# Fitting a nanobody to an archaeal monooxygenase

The target is a protein from Nitrososphaeria annotated as an antibiotic biosynthesis monooxygenase. The site is mostly helical, mixing hydrophobic side chains with charged and polar ones.

Target sequence: MEKTNENSSFRVLATLEAKSESRQELMDFLVSLVIPARKEEGNISYDLYRSTQNPNEFLFDEVWRTKGDFDRHYDSLKSQNNRERVRGLLAKPLEINTYLRVTE

The binder is a nanobody of 119 residues, which starts as: QVQLVESGGGLVQAGGSLRLSCAASGSTGKIIVMGWYRQAPGKQRELVAAIYSDGFTDYADSVKGRFTISRDNAKNTVYLQMNSLKPGDTAVYYCNLITYYRGRVDEYWGQGTQVTVSS

A model of the two together, with the target as the first chain:
């Protein structure tokens, strides 16, 4: 079974910083996204990290087969009813940066 | 190690009501979200409703105002109250659980319970 993640793979780093009083609520929500996202068409990996320097900061490291696969995932998240709730948990706006692999 | 058992399905006429329940047993760790999905013949499984550990609830647009999800934390049980049922609600309904324990995220599914809404 082939899973393509070579030179065309699309990497996304999404940084989320919780308000101090909402850290656990944000973390619980972010954890809930992991397994469903990994089942989506085109997902190669989807991993959640907590910063060692800022306990309120979380990072998703996502790899998708194509930009289109990520766009579909992100559109699905933006359409969820909990979008405003999540925005209220954040100390800063969500930061999304995208990357193409330079080395093998 | 975790088992989900759904109950409460059956045959009901349009406009009627059903209450589904789903009990989780075993070592769950922290239950992050409990939810209900459904799958009609020939269709993909879709989210119906979810309830998060902080009490936040989410519903599919097609069921808003008619269905209510709730939980009893002491019994690790989630309920789906289904009112004003329509033939389009006919499906197998599956309970879903996402758990977190010491960095491990796990997902569990029930065996499903049939809901049939006759016109």
């Amino acid at each position: 079974m082939e899973k393509t993640n070579e030179n065309s793979s699309f990497r996304v780093l999404a940084t989320l910083e919780a308000k101090s009083e909402s850290r656990q609520e944000l973390m619980d929500f972010l954890v809930s996204l992991v397994i469903p996202a990994r089942k989506e068409e085109g997902n190669i990996s989807y991993d959640l990290y907590r910063s060692t320097q800022n306990p309120n900061e979380f990072l998703f490291d996502e790899v998708w087969r194509t930009k289109g696969d990520f766009d579909r995932h992100y559109d699905s998240l933006k359409s969820q009813n909990n979008r405003e709730r999540v925005r209220g948990l954040l100390a800063k706006p969500l930061e999304i940066n995208t990357y193409l692999r330079v080395t093998e | 190690q975790v088992q989900l058992v759904e109950s409460g399905g059956g045959l009901v006429q349009a406009g009627g009501s059903l209450r589904l329940s789903c009990a989780a047993s075993g070592s769950t760790g922290k239950i992050i979200v409990m939810g209900w999905y459904r799958q009609a013949p020939g269709k993909q499984r879709e989210l119906v409703a979810a309830i998060y550990s902080d009490g936040f609830t989410d519903y599919a647009d097609s069921v808003k105002g008619r269905f209510t999800i709730s939980r009893d934390n002491a019994k690790n049980t989630v309920y789906l109250q289904m009112n004003s049922l329509k033939p389009g609600d006919t499906a197998v309904y599956y309970c879903n659980l996402i758990t977190y324990y010491r960095g491990r995220v796990d997902e569990y599914w029930g065996q499903g319970t049939q809901v049939t809404v006759s016109s």

Numbering runs sequentially along each chain and follows no antibody scheme. All structures and binding outcomes here are computed, and none has been measured.

Of the nanobody's three binding loops, CDR1 meets target Asp28 and Ser32, CDR2 reaches from Glu25 and Phe29 across to Asn81 and Arg85, and CDR3 covers Met27, Val31, Ile35, Pro36 and Lys39. Each mutant is made from, and compared with, the incumbent, the best design so far.

## CDR1 and the flanking contacts

Binder Asp58 hydrogen-bonds to target Asn81, and binder Val105 rests on target Val31 and Ile35. Is D58N with V105L a good or a bad idea for binding?

A bad one: predicted binding drops steeply. Asn58 finds no steady partner, Leu105 lies against target Val34 and Ile35, and binder Ser53 loses its hydrogen bond to target Asp28. This pair alone cannot show which substitution is responsible.

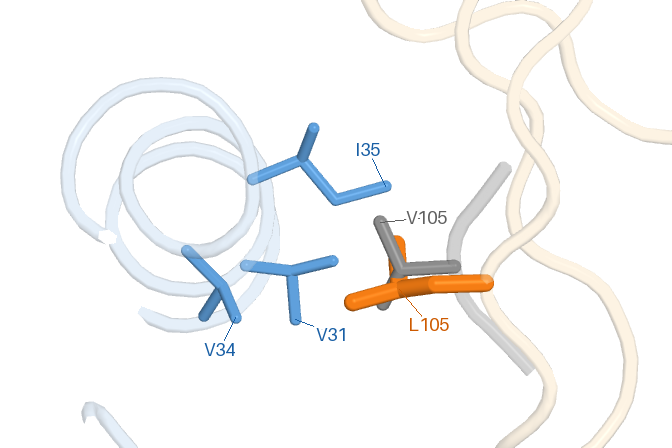
V105L beside target Val31, Val34 and Ile35, with the old side chain gray, the new one orange and target residues blue. The close-ups each come from a single predicted structure, whose polar contacts are dashed; the text counts only contacts that most of the models share.

Binder Ile32, in CDR1, leans on target Asp28 and Ser32. What is the consequence of I32H?

Modelled binding is greatly reduced. The nanobody cannot be placed reliably, so there are no contacts to read, but a polar ring may be a poor substitute for an aliphatic side chain here.

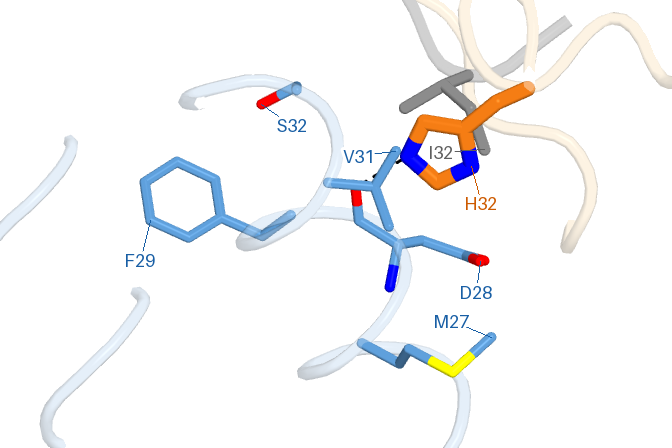
I32H with target Met27, Asp28, Phe29, Val31 and Ser32.

Binder Ile98, in CDR3, touches target Pro36. Does a mutant combining I98Y with I32H gain binding?

No, it is predicted to lose a great deal. Its placement is again uncertain. Tyrosine fails to rescue the histidine mutant, and its own effect is unknown.

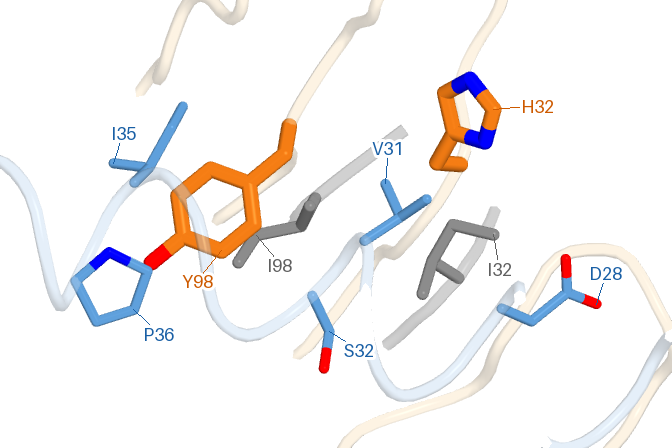
I98Y and I32H near target Asp28, Val31, Ser32, Ile35 and Pro36.

Is I32V, which removes one carbon from that same side chain over target Asp28 and Ser32, likely to hurt the interaction?

No, it is expected to help, and this mutant becomes the incumbent. Val32 keeps both partners and adds target Val31. Binder Lys30, Val33 and Phe56 also gain packing against target Asp28, Ser32 and Asn81, respectively. A smaller, still hydrophobic side chain probably lets the loop settle closer to the helix.

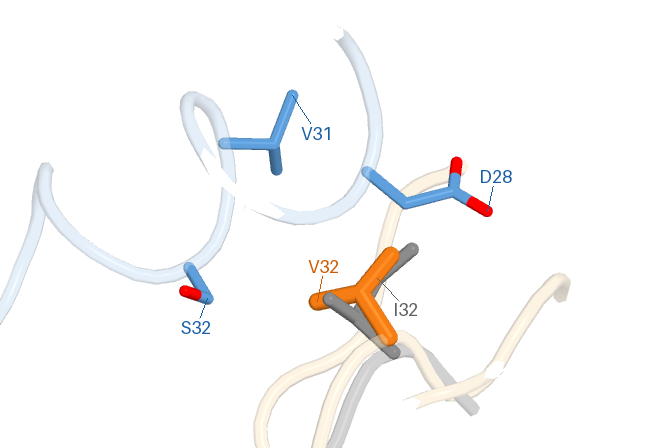
I32V with target Asp28, Val31 and Ser32.

## The hydrophobic patch and the polar loop

How does binding shift with V105L alone, which lengthens the binder side chain lying on target Val31 and Ile35?

The prediction shifts sharply downward. Leu105 keeps both partners and adds target Val34, but the nanobody moves. Binder Val32 and Ser53 lose their contacts with target Asp28, and binder Tyr52 leaves target Phe29. The extra bulk seems to lever the other loops out of place, which could also explain the earlier pair.

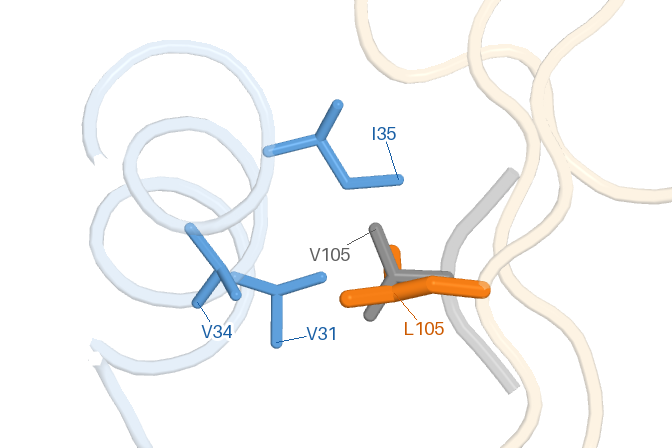
V105L against target Val31, Val34 and Ile35.

And D58N alone, which neutralizes the CDR2 aspartate bonded to target Asn81: good idea or bad?

Neither, really. Computed binding holds about steady, and the incumbent stays. Asn58 turns to target Gln80, touching it and hydrogen-bonding to its backbone, so one polar contact apparently stands in for another.

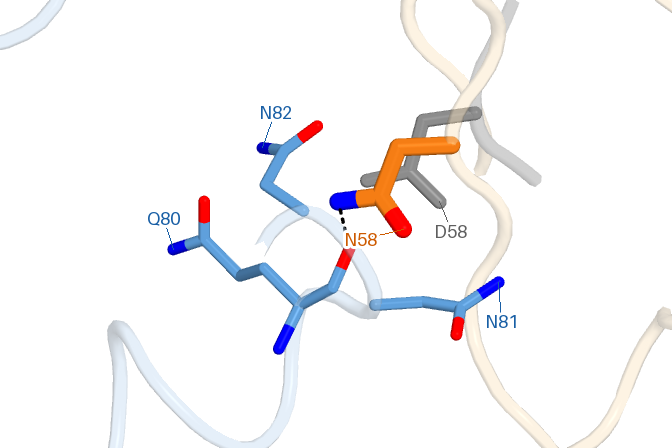
D58N beside target Gln80, Asn81 and Asn82.

What follows from D58S, which puts a shorter polar side chain opposite target Asn81?

Predicted binding is essentially unaltered, and serine is not kept. Ser58 has no lasting contact, while binder Tyr52 picks up target Ser32 and Arg85. The aspartate's hydrogen bond therefore looks dispensable.

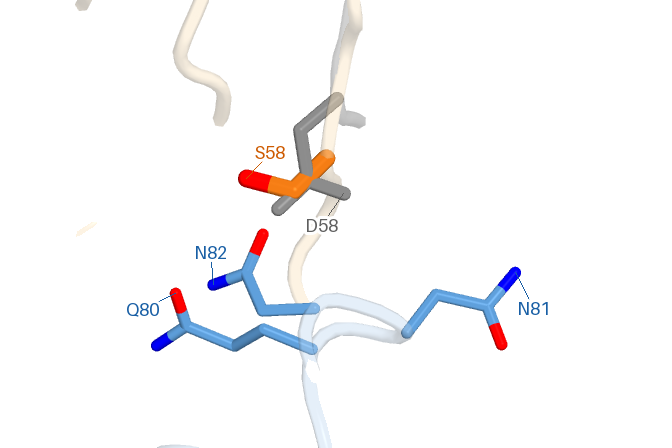
D58S beside target Gln80, Asn81 and Asn82.

D58K reverses the charge facing target Asn81, and D106Y replaces a CDR3 aspartate that only grazes target Ile35. Do they gain binding together?

No, the modelled loss is large. Lys58 only brushes target Asn82, Tyr106 remains at the fringe of target Ile35, and binder Lys30 and Phe56 lose some packing. Since position 58 tolerates neutral residues, the missing negative charge is an unlikely cause. Lysine's length or charge could matter, as could the tyrosine.

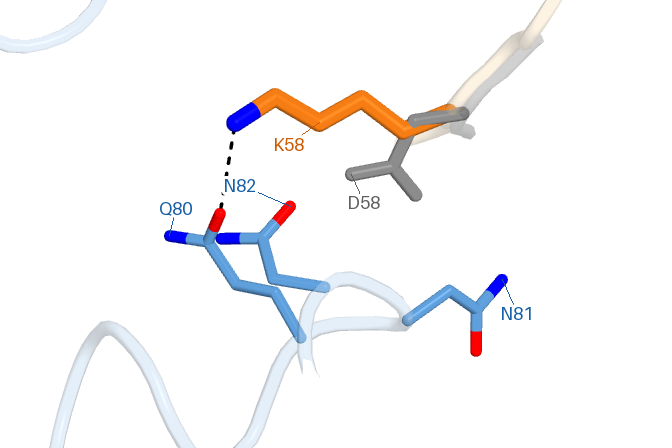
D58K near target Gln80, Asn81 and Asn82.

V105T swaps a methyl group for a hydroxyl where the binder meets target Val31 and Ile35. Is that likely to hurt?

No, the interaction is predicted to stay much the same, and the incumbent keeps valine. Thr105 holds target Ile35 but lets go of Val31. Set beside leucine, this suggests that compactness matters more here than strict hydrophobicity.

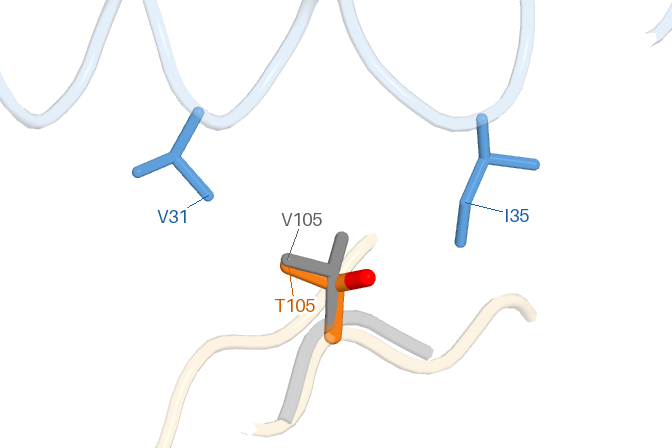
V105T with target Val31 and Ile35.

Binder Tyr100, in CDR3, spans target Met27 and Val31. Which way, if any, does Y100L move binding?

Far downward, by the prediction. Leu100 reaches only target Val31, and across the interface binder Asp58 parts from target Asn81. The broad ring probably covers this hydrophobic surface in a way that leucine cannot.

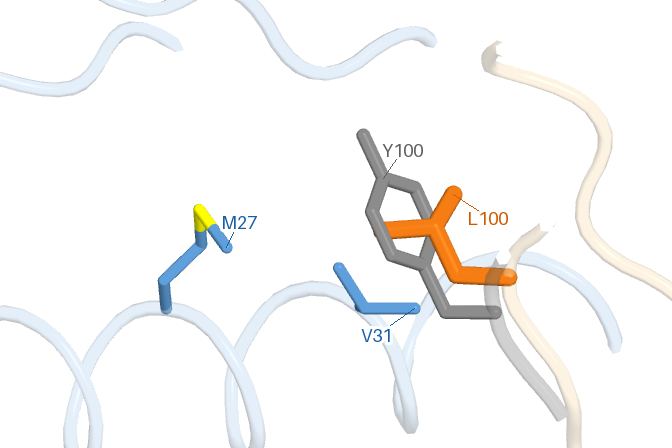
Y100L with target Met27 and Val31.

## Along the helix from Gln24 to Pro36

Binder Lys30, in CDR1, lies against target Asp28 and forms a salt bridge with it. Is it a good idea to combine K30R with D58N, opposite target Asn81?

It is: predicted affinity rises, and both substitutions enter the incumbent. Arg30 keeps the bridge and also reaches target Gln24, while Asn58 merely skims target Asn82. Because D58N alone is neutral, arginine probably supplies the gain, its broad charged group covering more of the helix.

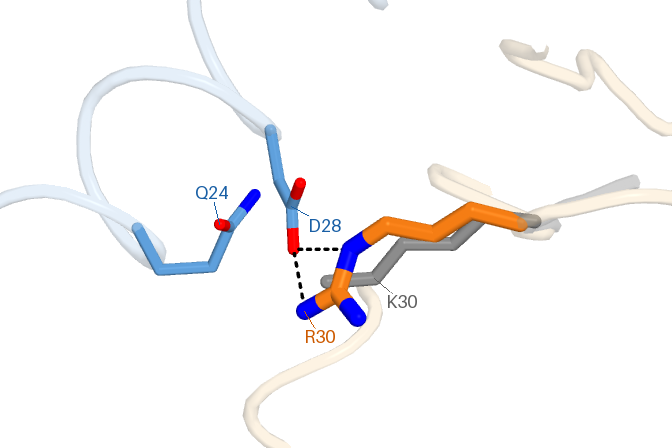
K30R with target Gln24 and Asp28.

What happens when R30T and I98V shorten both that arginine, on target Gln24 and Asp28, and the isoleucine on target Pro36?

Computed binding is much reduced. Thr30 scarcely reaches target Asp28, and Val98 has no stable contact. The lost salt bridge and the lost packing are both plausible causes, and this mutant cannot separate them.

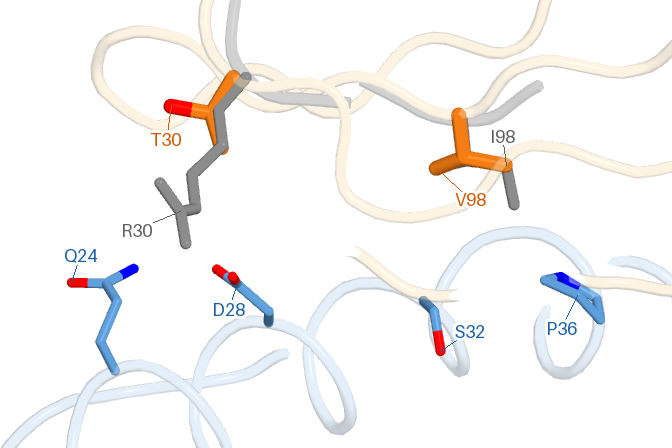
R30T and I98V with target Gln24, Asp28, Ser32 and Pro36.

Binder Ser53, in CDR2, hydrogen-bonds to target Asp28, while binder Asp106 sits at the margin of target Ile35. Should S53R with D106F count as a gain?

No, it loses predicted binding. Arg53 gives up the hydrogen bond and forms no salt bridge in return, and Phe106 hardly meets target Ile35. Arginine may be too long to use the nearby acid, although either substitution could contribute.

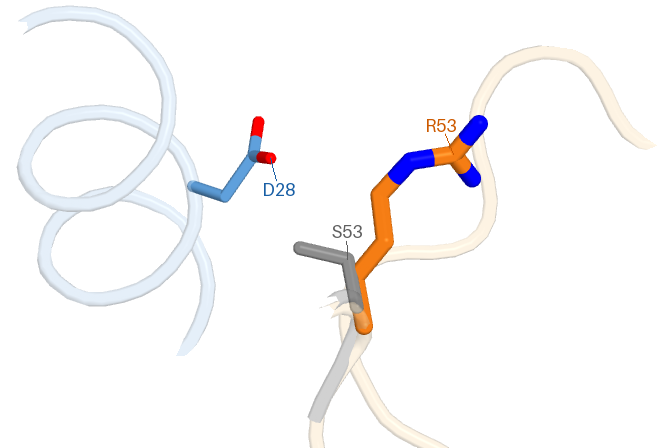
S53R beside target Asp28.

Binder Tyr52, in CDR2, now nestles against target Phe29, Ser32 and Arg85. Is Y52N likely to harm the interaction?

Yes, and the expected harm is severe. Of those partners, Asn52 retains only Arg85. A small amide presumably cannot replace the ring's packing against the helix.

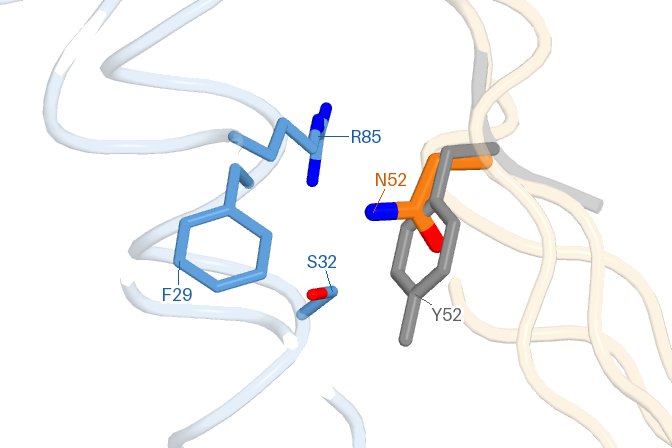
Y52N with target Phe29, Ser32 and Arg85.

Does binding shift with V105P, which puts a rigid ring where the binder's valine touches target Val31 and Ile35?

Not appreciably in the model, so valine stays. Like threonine, Pro105 keeps only target Ile35. This fits the idea that the position accepts several compact side chains.

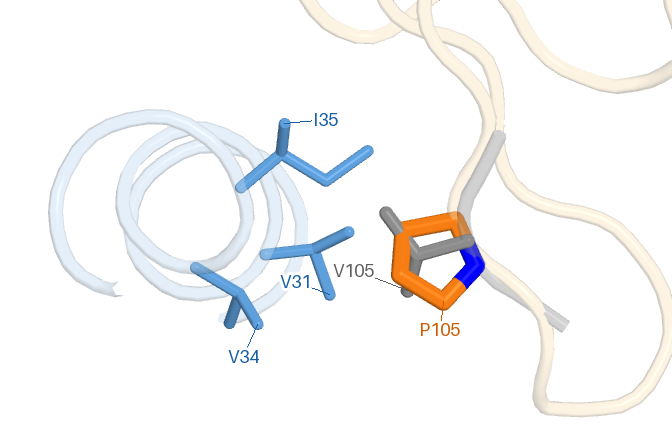
V105P near target Val31, Val34 and Ile35.

Binder Arg30 and Ser53 both hold target Asp28, by a salt bridge and a hydrogen bond. R30F with S53G: good idea or bad?

Bad, as predicted binding falls a long way. Phe30 lies against target Asp28 without pairing with its charge, and Gly53 makes no steady contact. Leaving that acid without either polar partner is a likely cost, though each substitution's share is unknown.

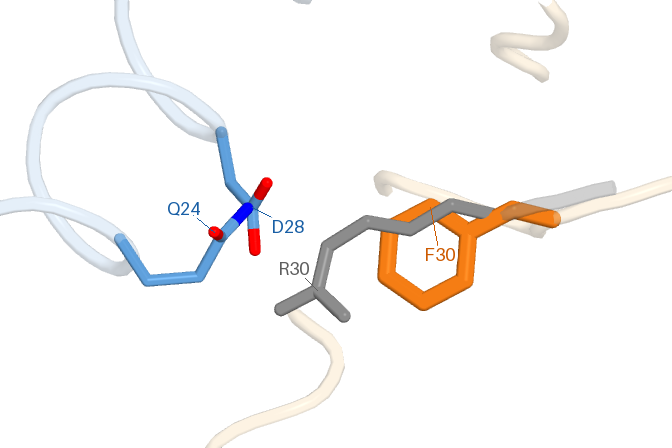
R30F with target Gln24 and Asp28.

Binder Asp54, in CDR2, presses against target Glu25 and forms a salt bridge with target Arg85. What does D54G do to binding?

It enhances predicted binding, and the mutant becomes the incumbent. Gly54 makes only glancing contact with target Glu25, and the bridge is gone. Binder Phe56 trades target Asn81 for Glu25 and Phe29, and binder Ser53 adds packing against target Asp28. Removing an acid from beside another acid, and giving the loop room to settle, may be worth more than the bridge.

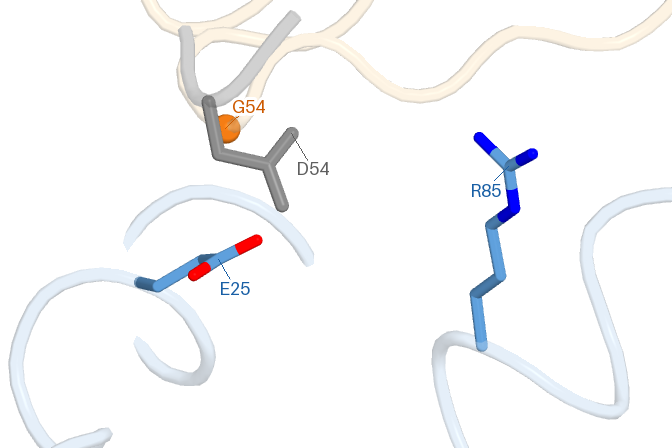
D54G with target Glu25 and Arg85.

## The whole interface

The best design carries K30R, I32V, D54G and D58N. Its interface is modelled with confidence, and it is predicted to bind far better than the starting nanobody.

Final sequence: QVQLVESGGGLVQAGGSLRLSCAASGSTGRIVVMGWYRQAPGKQRELVAAIYSGGFTNYADSVKGRFTISRDNAKNTVYLQMNSLKPGDTAVYYCNLITYYRGRVDEYWGQGTQVTVSS

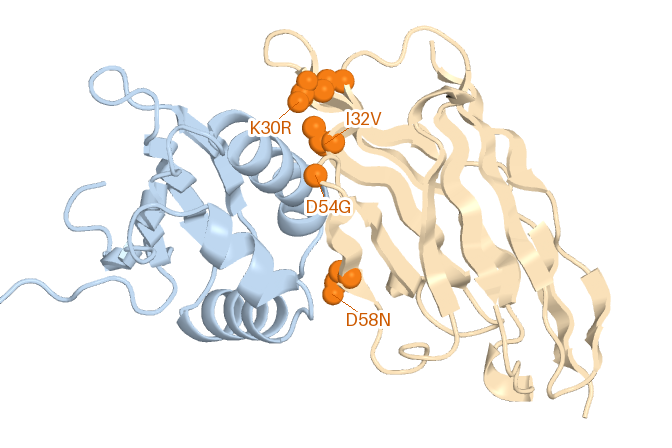
The final complex, with the target pale blue, the binder pale orange and side chains that differ from the start as orange spheres.

The predictions favor a binder that gives target Asp28 polar partners, with arginine at binder position 30 and serine at 53, and that places a small hydrophobic residue at 32. They favor aromatic rings at 52, against target Phe29 and Ser32, and at 100, across target Met27 and Val31. Position 105 suits a compact side chain, and at 54 glycine is preferred to an acid beside target Glu25. Position 58 accepts aspartate, asparagine or serine.

Binder Phe56 and Ile98 supply further packing, and binder Glu107 pairs with target Lys39, though none is tested alone.

The same predictions argue against histidine at 32, leucine at 105, trading either tyrosine for the smaller residues tried, and stripping target Asp28 of its partners. Above all, they favor side chains that let all three loops sit against the target together.